# A nanobody against an LprI domain protein

The target was a lysozyme inhibitor LprI N-terminal domain-containing protein from Paracoccus sp. SM22M-07, possibly a single domain of it. Its site lay on helices, where hydrophobic side chains mixed with several aspartates and an arginine. All structures and binding effects here were computed, and none is an experimental finding.

Target sequence: MLPMLVKPALSQVQCPLPSMAECAIAFGTFSSQMSIDYCVSYLDHEYRNSIIEYVQCVDVDPSLSNAQKDRDTQYAISVYNQSIELFACRLRGDPIC

Starting nanobody: QVQLQESGGGLVQPGGSLRLSCAASGRTSFTAAAGWFRQAPGKGREFVASITLSDGSTDYTDSVKGRFTISRDNAKNTMYLQMNNLKPEDTATYYCARRLLKSFGNGEGYYDHWGQGTQVTVSS

Folding the sequences together gives this model.
């Protein structure tokens, strides 16, 4: 459970909220080198790009103040960083991530 | 957005030294790493050096190890590339770049913001 993350309160979704990467948060250790390689590639390309697209979307939103843009950007970076840490935890085989 | 401006390029003889600067302005607080790339005429842009802003760790392409040093001055929002013992093959346009997120590699595709470039020419 990640209780410290607070999603931005966006009334009309012009910038789709990022979510945790599925391959990083799945239960159990990785079953093969192929599934590890897939998750690395996904985190480093498709997932990374989705976070960047959100941040760029937030940055150009004229309805947001600079403080709101910073908070939304911090949230997206935190979600990304937590996905990376959960991937590492899962890769190590820790029973609790 | 982040704006990046390189300076310090020029013409130098082999064995000489140059120090490149990359000044950053705008919303810079969310930078995970910064780096230098270079592009010689007719070639692709290649990685030269990077620095991770959270812990200061550095990485270099093999051809510049021991000769180039990347560093930062957080108070000035400026990155530097000290280039010593310059060789003709170091001739290129040098670009500074920043990336928002951590990555597993150093390819140019990971970098989100780029400067316009500064020319370094090493010839006698």
């Amino acid at each position: 459970m990640l209780p410290m993350l607070v999603k931005p309160a966006l009334s009309q979704v012009q910038c789709p909220l990022p979510s945790m990467a599925e391959c990083a948060i799945a239960f159990g250790t990785f079953s093969s080198q192929m599934s590890i390689d897939y998750c690395v590639s996904y985190l480093d390309h498709e997932y990374r790009n989705s976070i960047i697209e959100y941040v760029q979307c937030v940055d150009v939103d004229p309805s947001l103040s600079n403080a709101q843009k910073d908070r939304d950007t911090q949230y997206a970076i935190s979600v990304y960083n937590q996905s990376i840490e959960l991937f590492a935890c899962r890769l190590r085989g820790d029973p609790i991530c | 957005q982040v704006q990046l401006q390189e300076s310090g390029g020029g013409l130098v003889q082999p064995g000489g030294s140059l120090r490149l600067s990359c000044a950053a302005s705008g919303r810079t607080s969310f930078t995970a790493a910064a780096g230098w790339f270079r592009q010689a005429p007719g070639k692709g842009r290649e990685f030269v050096a990077s620095i991770t802003l959270s812990d200061g760790s550095t990485d270099y392409t093999d051809s510049v190890k021991g000769r180039f040093t990347i560093s930062r001055d957080n108070a000035k929002n400026t990155m530097y590339l000290q280039m010593n013992n310059l060789k003709p093959e170091d001739t290129a346009t040098y670009y500074c770049a920043r990336r928002l997120l951590k990555s597993f590699g150093n390819g140019e595709g990971y970098y989100d913001h780029w400067g316009q470039g500064t020319q370094v020419t090493v010839s006698s």

Numbering runs sequentially along each chain, without an antibody scheme. Every swap was made in the binder, and each trial was compared with the parent, the best design up to that point.

## Trial 1: L100I and Y110E

As a result of L100I and Y110E, both in CDR3, predicted affinity fell. L100 had rested against target I52, V55 and I77, while Y110 had hydrogen-bonded to target D44 and R48. The variant could not be placed reliably. Glutamate may have been repelled by D44, but the reshaped side chain at 100 could also have contributed.

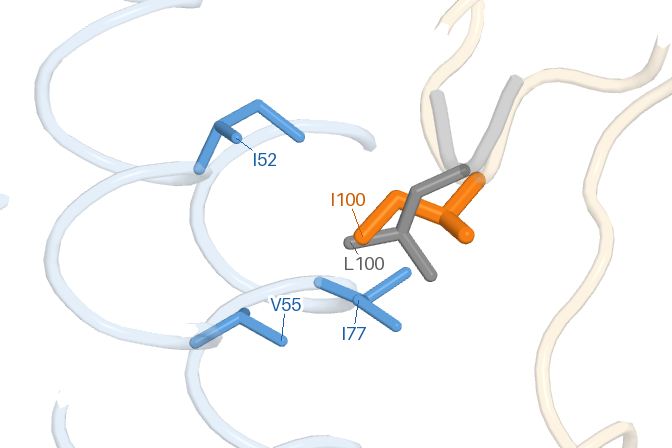
L100I beside target I52, V55 and I77, with the old side chain gray, the new one orange and target residues blue. Only one of the repeated predictions is pictured each time, with dashes for its possible hydrogen bonds; the text follows the consensus of the predictions, so the two can differ.

## Trial 2: L101R

A quick pass on L101R suggested severe harm to predicted binding. This CDR3 leucine had nestled among target R48, I51, I52, I77 and Y80, and with arginine no dependable binding mode emerged. A positive charge probably suited neither the greasy surroundings nor R48.

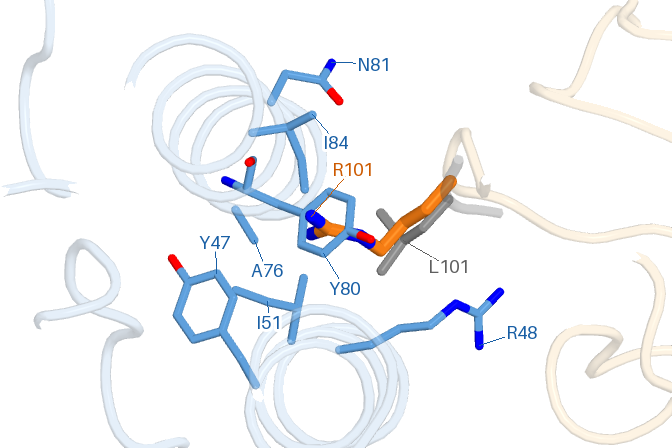
L101R laid onto the parent's pose, near target R48, I51, Y80 and I84.

## Trial 3: R27K and L100H

With R27K and L100H in place, the modelled binder fell far short of its parent. R27, in CDR1, had formed salt bridges with target D59 and D70. Lysine kept the charge but lacked arginine's forked tip, and histidine brought polarity to the hydrophobic patch under position 100. Either could explain why the variant's placement was uncertain.

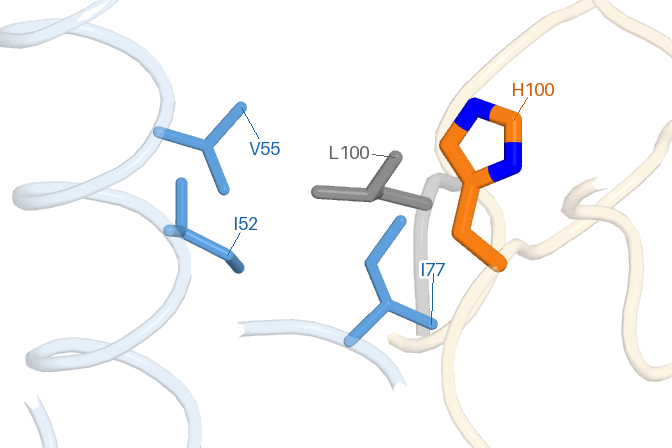
L100H beside target I52, V55 and I77.

## Trial 4: K102W

K102W was worth a look because it greatly improved predicted binding. In CDR3, K102 had offered only a backbone hydrogen bond to target Y80. Tryptophan kept that bond and lay against target I84, and the backbones of binder residues 101 and 102 now bonded to target R48.

Binder D112 lost its salt bridge to R48, and binder R99 moved near that like charge. Covering hydrophobic surface and seating the loop better apparently outweighed both costs. This design became the parent.

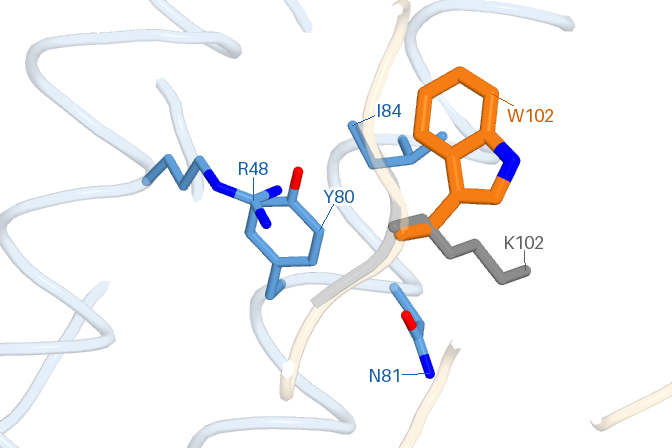
K102W near target R48, Y80, N81 and I84.

## Trial 5: F30Y, W102K and D112H

As a result of F30Y, W102K and D112H, much of the computed affinity was lost. F30, in CDR1, had covered target D70, T73, Q74 and I77, whereas D112, in CDR3, had only grazed I52. The new complex was too uncertain to interpret. Undoing the tryptophan swap probably hurt, though the other swaps may have too.

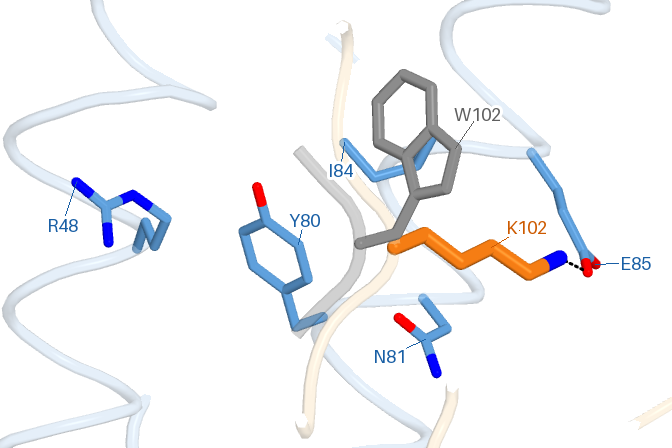
W102K near target R48, Y80, I84 and E85.

## Trial 6: S29A and N106Y

A first look at S29A in CDR1 and N106Y in CDR3 pointed to better predicted binding. Neither position touched the target consistently, before or after. Binder R27 gained hydrogen bonds to target N66 while nearing the positive K69, and binder F30 let go of D70, T73 and Q74. An indirect effect on loop shape was plausible, but the contacts did not explain the gain. Both swaps were carried forward.

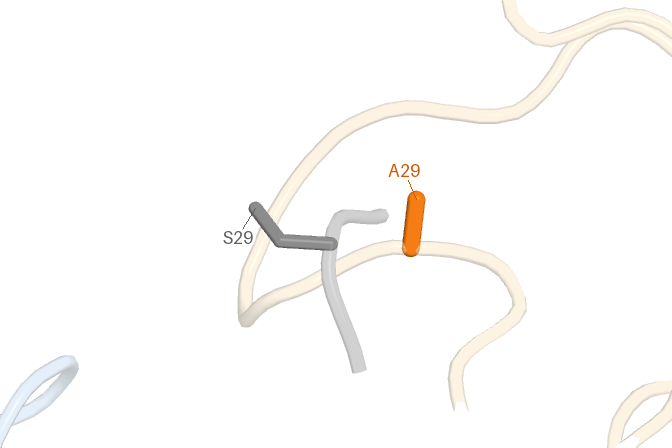
S29A, with no target residue close enough to be drawn.

## Trial 7: F30N

With F30N in place, the binder was predicted to underperform its parent. F30 had by now no lasting target contact, whereas asparagine touched target T73 and I77. Binder L100 also gained packing, but R27 lost its hydrogen bonds to target N66. The phenyl ring may have helped shape CDR1, and extra contacts were no guarantee of a better design.

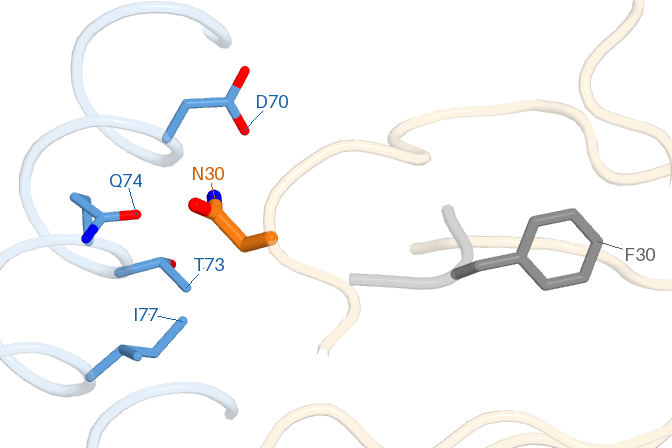
F30N with the old binder laid onto the new pose, near target D70, T73, Q74 and I77.

## Trial 8: G105N

G105N merited attention because it impaired modelled binding. The CDR3 glycine had bonded to target D44 through its backbone, and asparagine kept this while adding a side-chain bond. However, binder T28 and T31 slipped off target Q74 and I77, and W102 lost its backbone bond to target R48. Glycine's conformational freedom may have mattered more than the added bond.

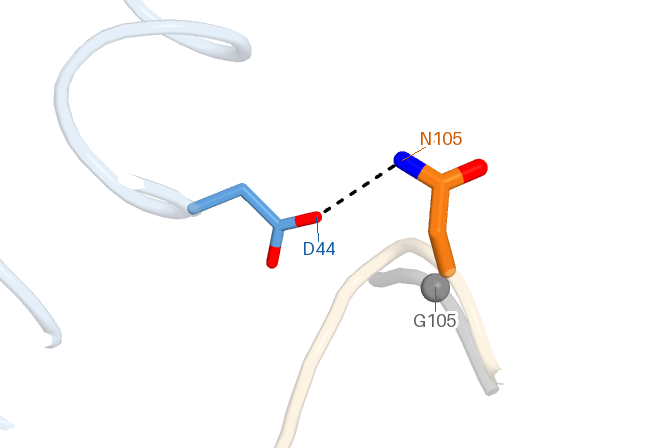
G105N beside target D44.

## Trial 9: R27I, L101F and F104M

As a result of R27I, L101F and F104M, expected affinity dropped steeply, and no trustworthy complex remained. Isoleucine could not replace R27's salt bridges, and phenylalanine may have crowded the space L101 had filled. Methionine removed the CDR3 ring that had covered target V40, L43, D44, I84 and F87. Their separate costs were unknown.

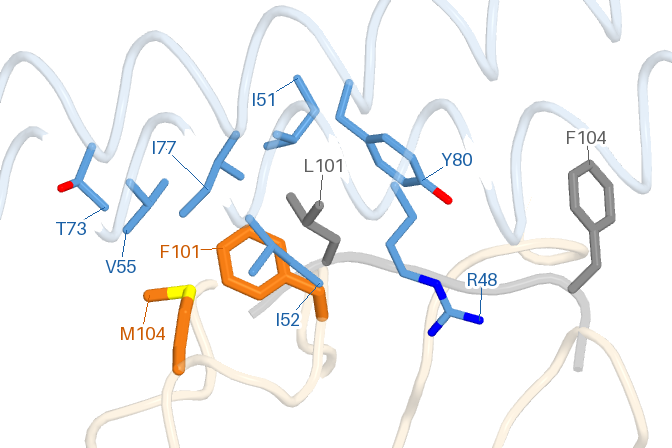
L101F and F104M, with target residues including R48, I51, I52, I77 and Y80.

## Trial 10: L101N

A quick pass on L101N indicated a large loss of predicted binding. Asparagine is near leucine in size but polar, and the variant found no convincing position on the target. Together with L101R, this suggested that the hollow lined by target I51, I52, I77 and Y80 needed a nonpolar occupant.

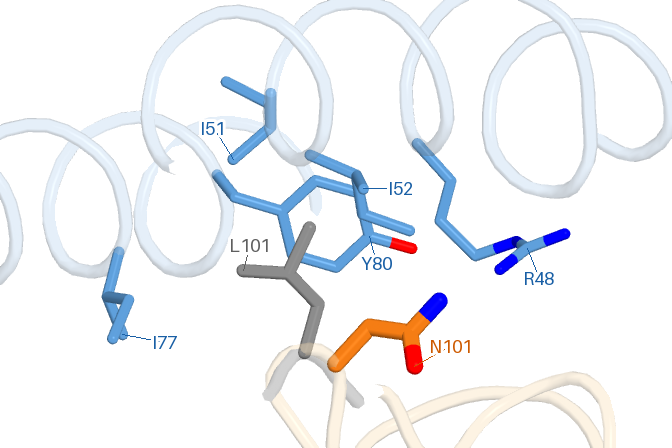
L101N among target R48, I51, I52, I77 and Y80.

## Trial 11: F30N and R99I

With F30N and R99I in place, the binder trailed its parent by a wide computed margin. Position 30 held no regular contact, and position 99, in CDR3, only brushed target R48 with either side chain. Binder S103 gained a hydrogen bond to target D44, but binder T28 left Q74, and T31 and L100 left I77. F30N alone had cost less, so R99I seemed to add to the damage in this setting.

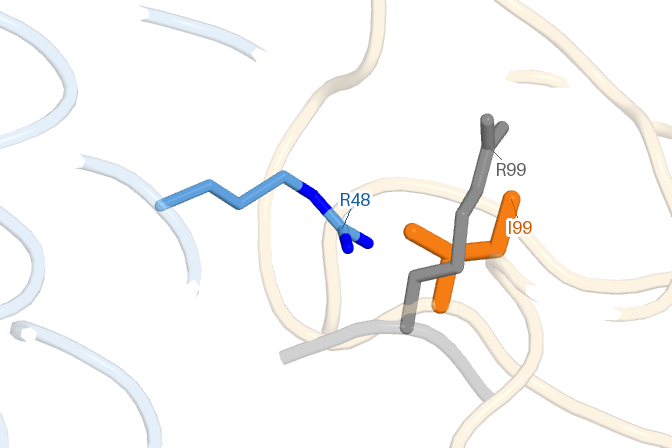
R99I near target R48.

## Trial 12: T31Y, A32Y and R99I

The combination of T31Y, A32Y and R99I deserved a look because it strengthened predicted binding. In CDR1, T31 had touched only target I77. Tyrosine spread across T73, Q74 and I77 and hydrogen-bonded to D70, a natural fit for a ring with a polar tip. Binder Y32 stayed clear of the target, and I99 still just skimmed R48.

Binder L100 and D112 gained packing against target I52, while R27 gave up its N66 hydrogen bonds and moved off K69's charge. Y31 was the most visible change, but no swap could be credited alone. All three entered the new parent.

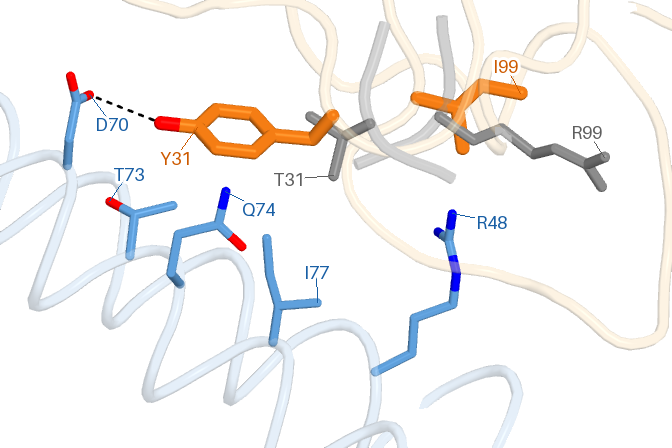
T31Y and R99I, with target R48, D70, T73, Q74 and I77.

## Trial 13: R27N, F104R and D112W

As a result of R27N, F104R and D112W, modelled affinity declined sharply, leaving the binder's position unresolved. Asparagine removed the charge facing target D59 and D70, arginine put a charge on F104's largely hydrophobic patch, and tryptophan added bulk beside target I52. Any of these could have disrupted the fit.

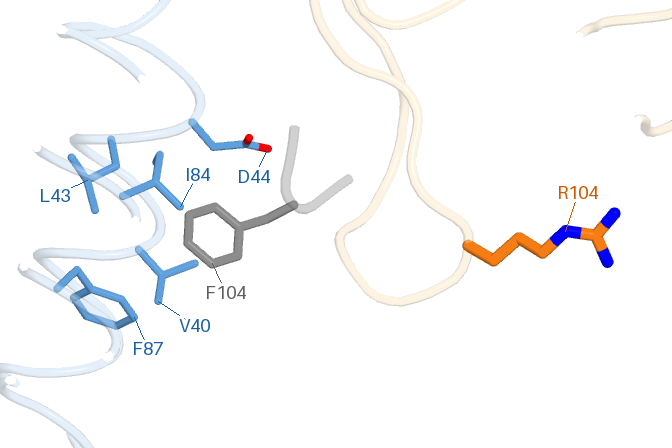
F104R laid onto the parent's pose, near target V40, L43, D44, I84 and F87.

## Trial 14: Y31W

A brief check of Y31W suggested weaker predicted binding. Tryptophan kept neither the hydrogen bond to target D70 nor the packing along T73, Q74 and I77. Binder F30 reached I77 instead, while L100 lost I52 and V55. The larger ring, lacking a hydroxyl, probably could not sit where tyrosine had.

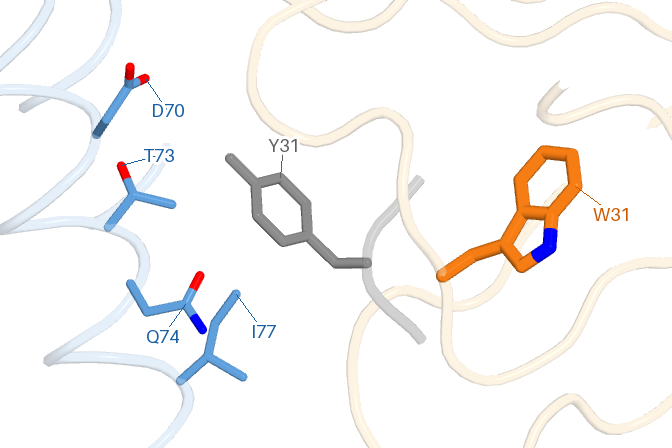
Y31W near target D70, T73, Q74 and I77.

## Trial 15: W102R

With W102R in place, the binder was expected to bind less well than its parent. Arginine retained the contacts with target Y80 and I84 and even added a salt bridge to E85. Yet binder Y31 lost its hold on target D70, T73 and Q74, with F30 partly taking over. Since lysine had also fared worse, a broad uncharged ring seemed to seat the binder better than a flexible cation.

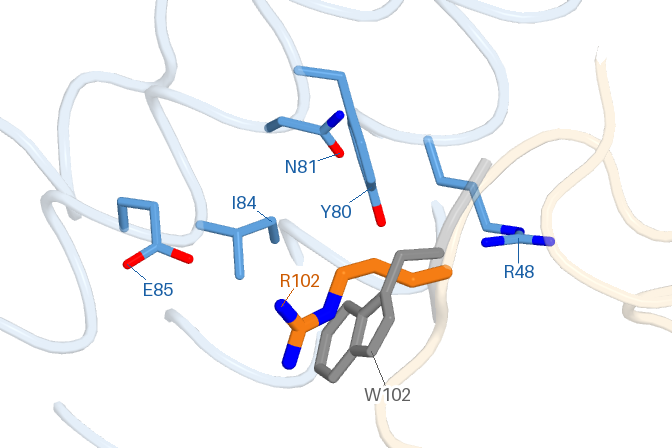
W102R near target R48, Y80, I84 and E85.

## Trial 16: R27E

R27E was instructive because it badly impaired predicted binding. Arginine had bridged target D59 and D70 and leaned on N66 and K69. With glutamate, no credible arrangement was found, most likely because attraction to the aspartates had become repulsion.

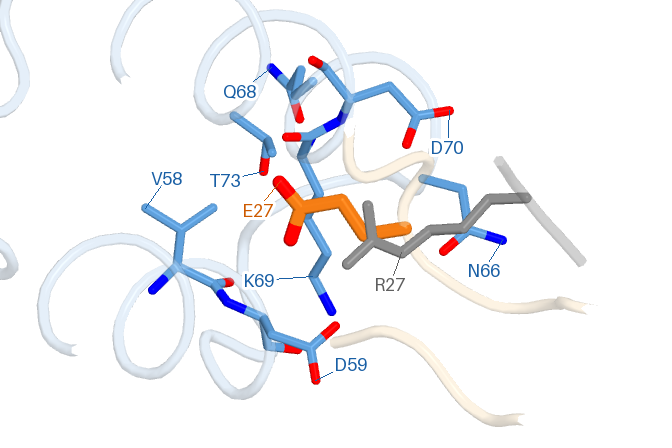
R27E laid onto the parent's pose, near target D59, N66, K69 and D70.

## The final design

The best design came from trial 12 and carried S29A, T31Y, A32Y, R99I, K102W and N106Y. Its interface was modelled with confidence, and its predicted binding was far better than that of the starting nanobody.

Final sequence: QVQLQESGGGLVQPGGSLRLSCAASGRTAFYYAAGWFRQAPGKGREFVASITLSDGSTDYTDSVKGRFTISRDNAKNTMYLQMNNLKPEDTATYYCARILLWSFGYGEGYYDHWGQGTQVTVSS

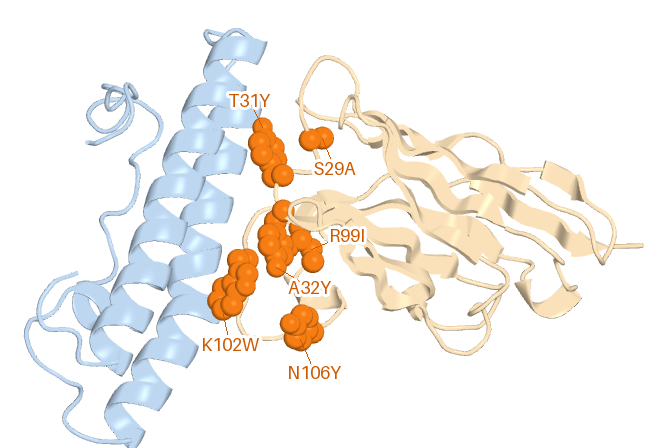
The final complex, with the target pale blue, the binder pale orange and side chains that differ from the start as orange spheres.

## What this target wants from a binder

The predictions favored a hydrophobic CDR3 core, with binder L101 among target I51, I52, I77 and Y80, and tryptophan at 102 against I84. Glycine was preferred at 105, beside target D44. Binder L100 on I52, V55 and I77, F104 on V40, L43, I84 and F87, and Y110 at D44 and R48 also carried the interface, though these were changed only alongside other swaps.

In CDR1, the predictions favored arginine at 27 facing target D59 and D70, and tyrosine at 31 lying along the helix with a bond to D70. They disfavored an acid at 27, asparagine at 30, tryptophan at 31, polar or charged side chains at 101, and cations at 102. A new hydrogen bond or salt bridge did not pay when established contacts elsewhere were lost with it.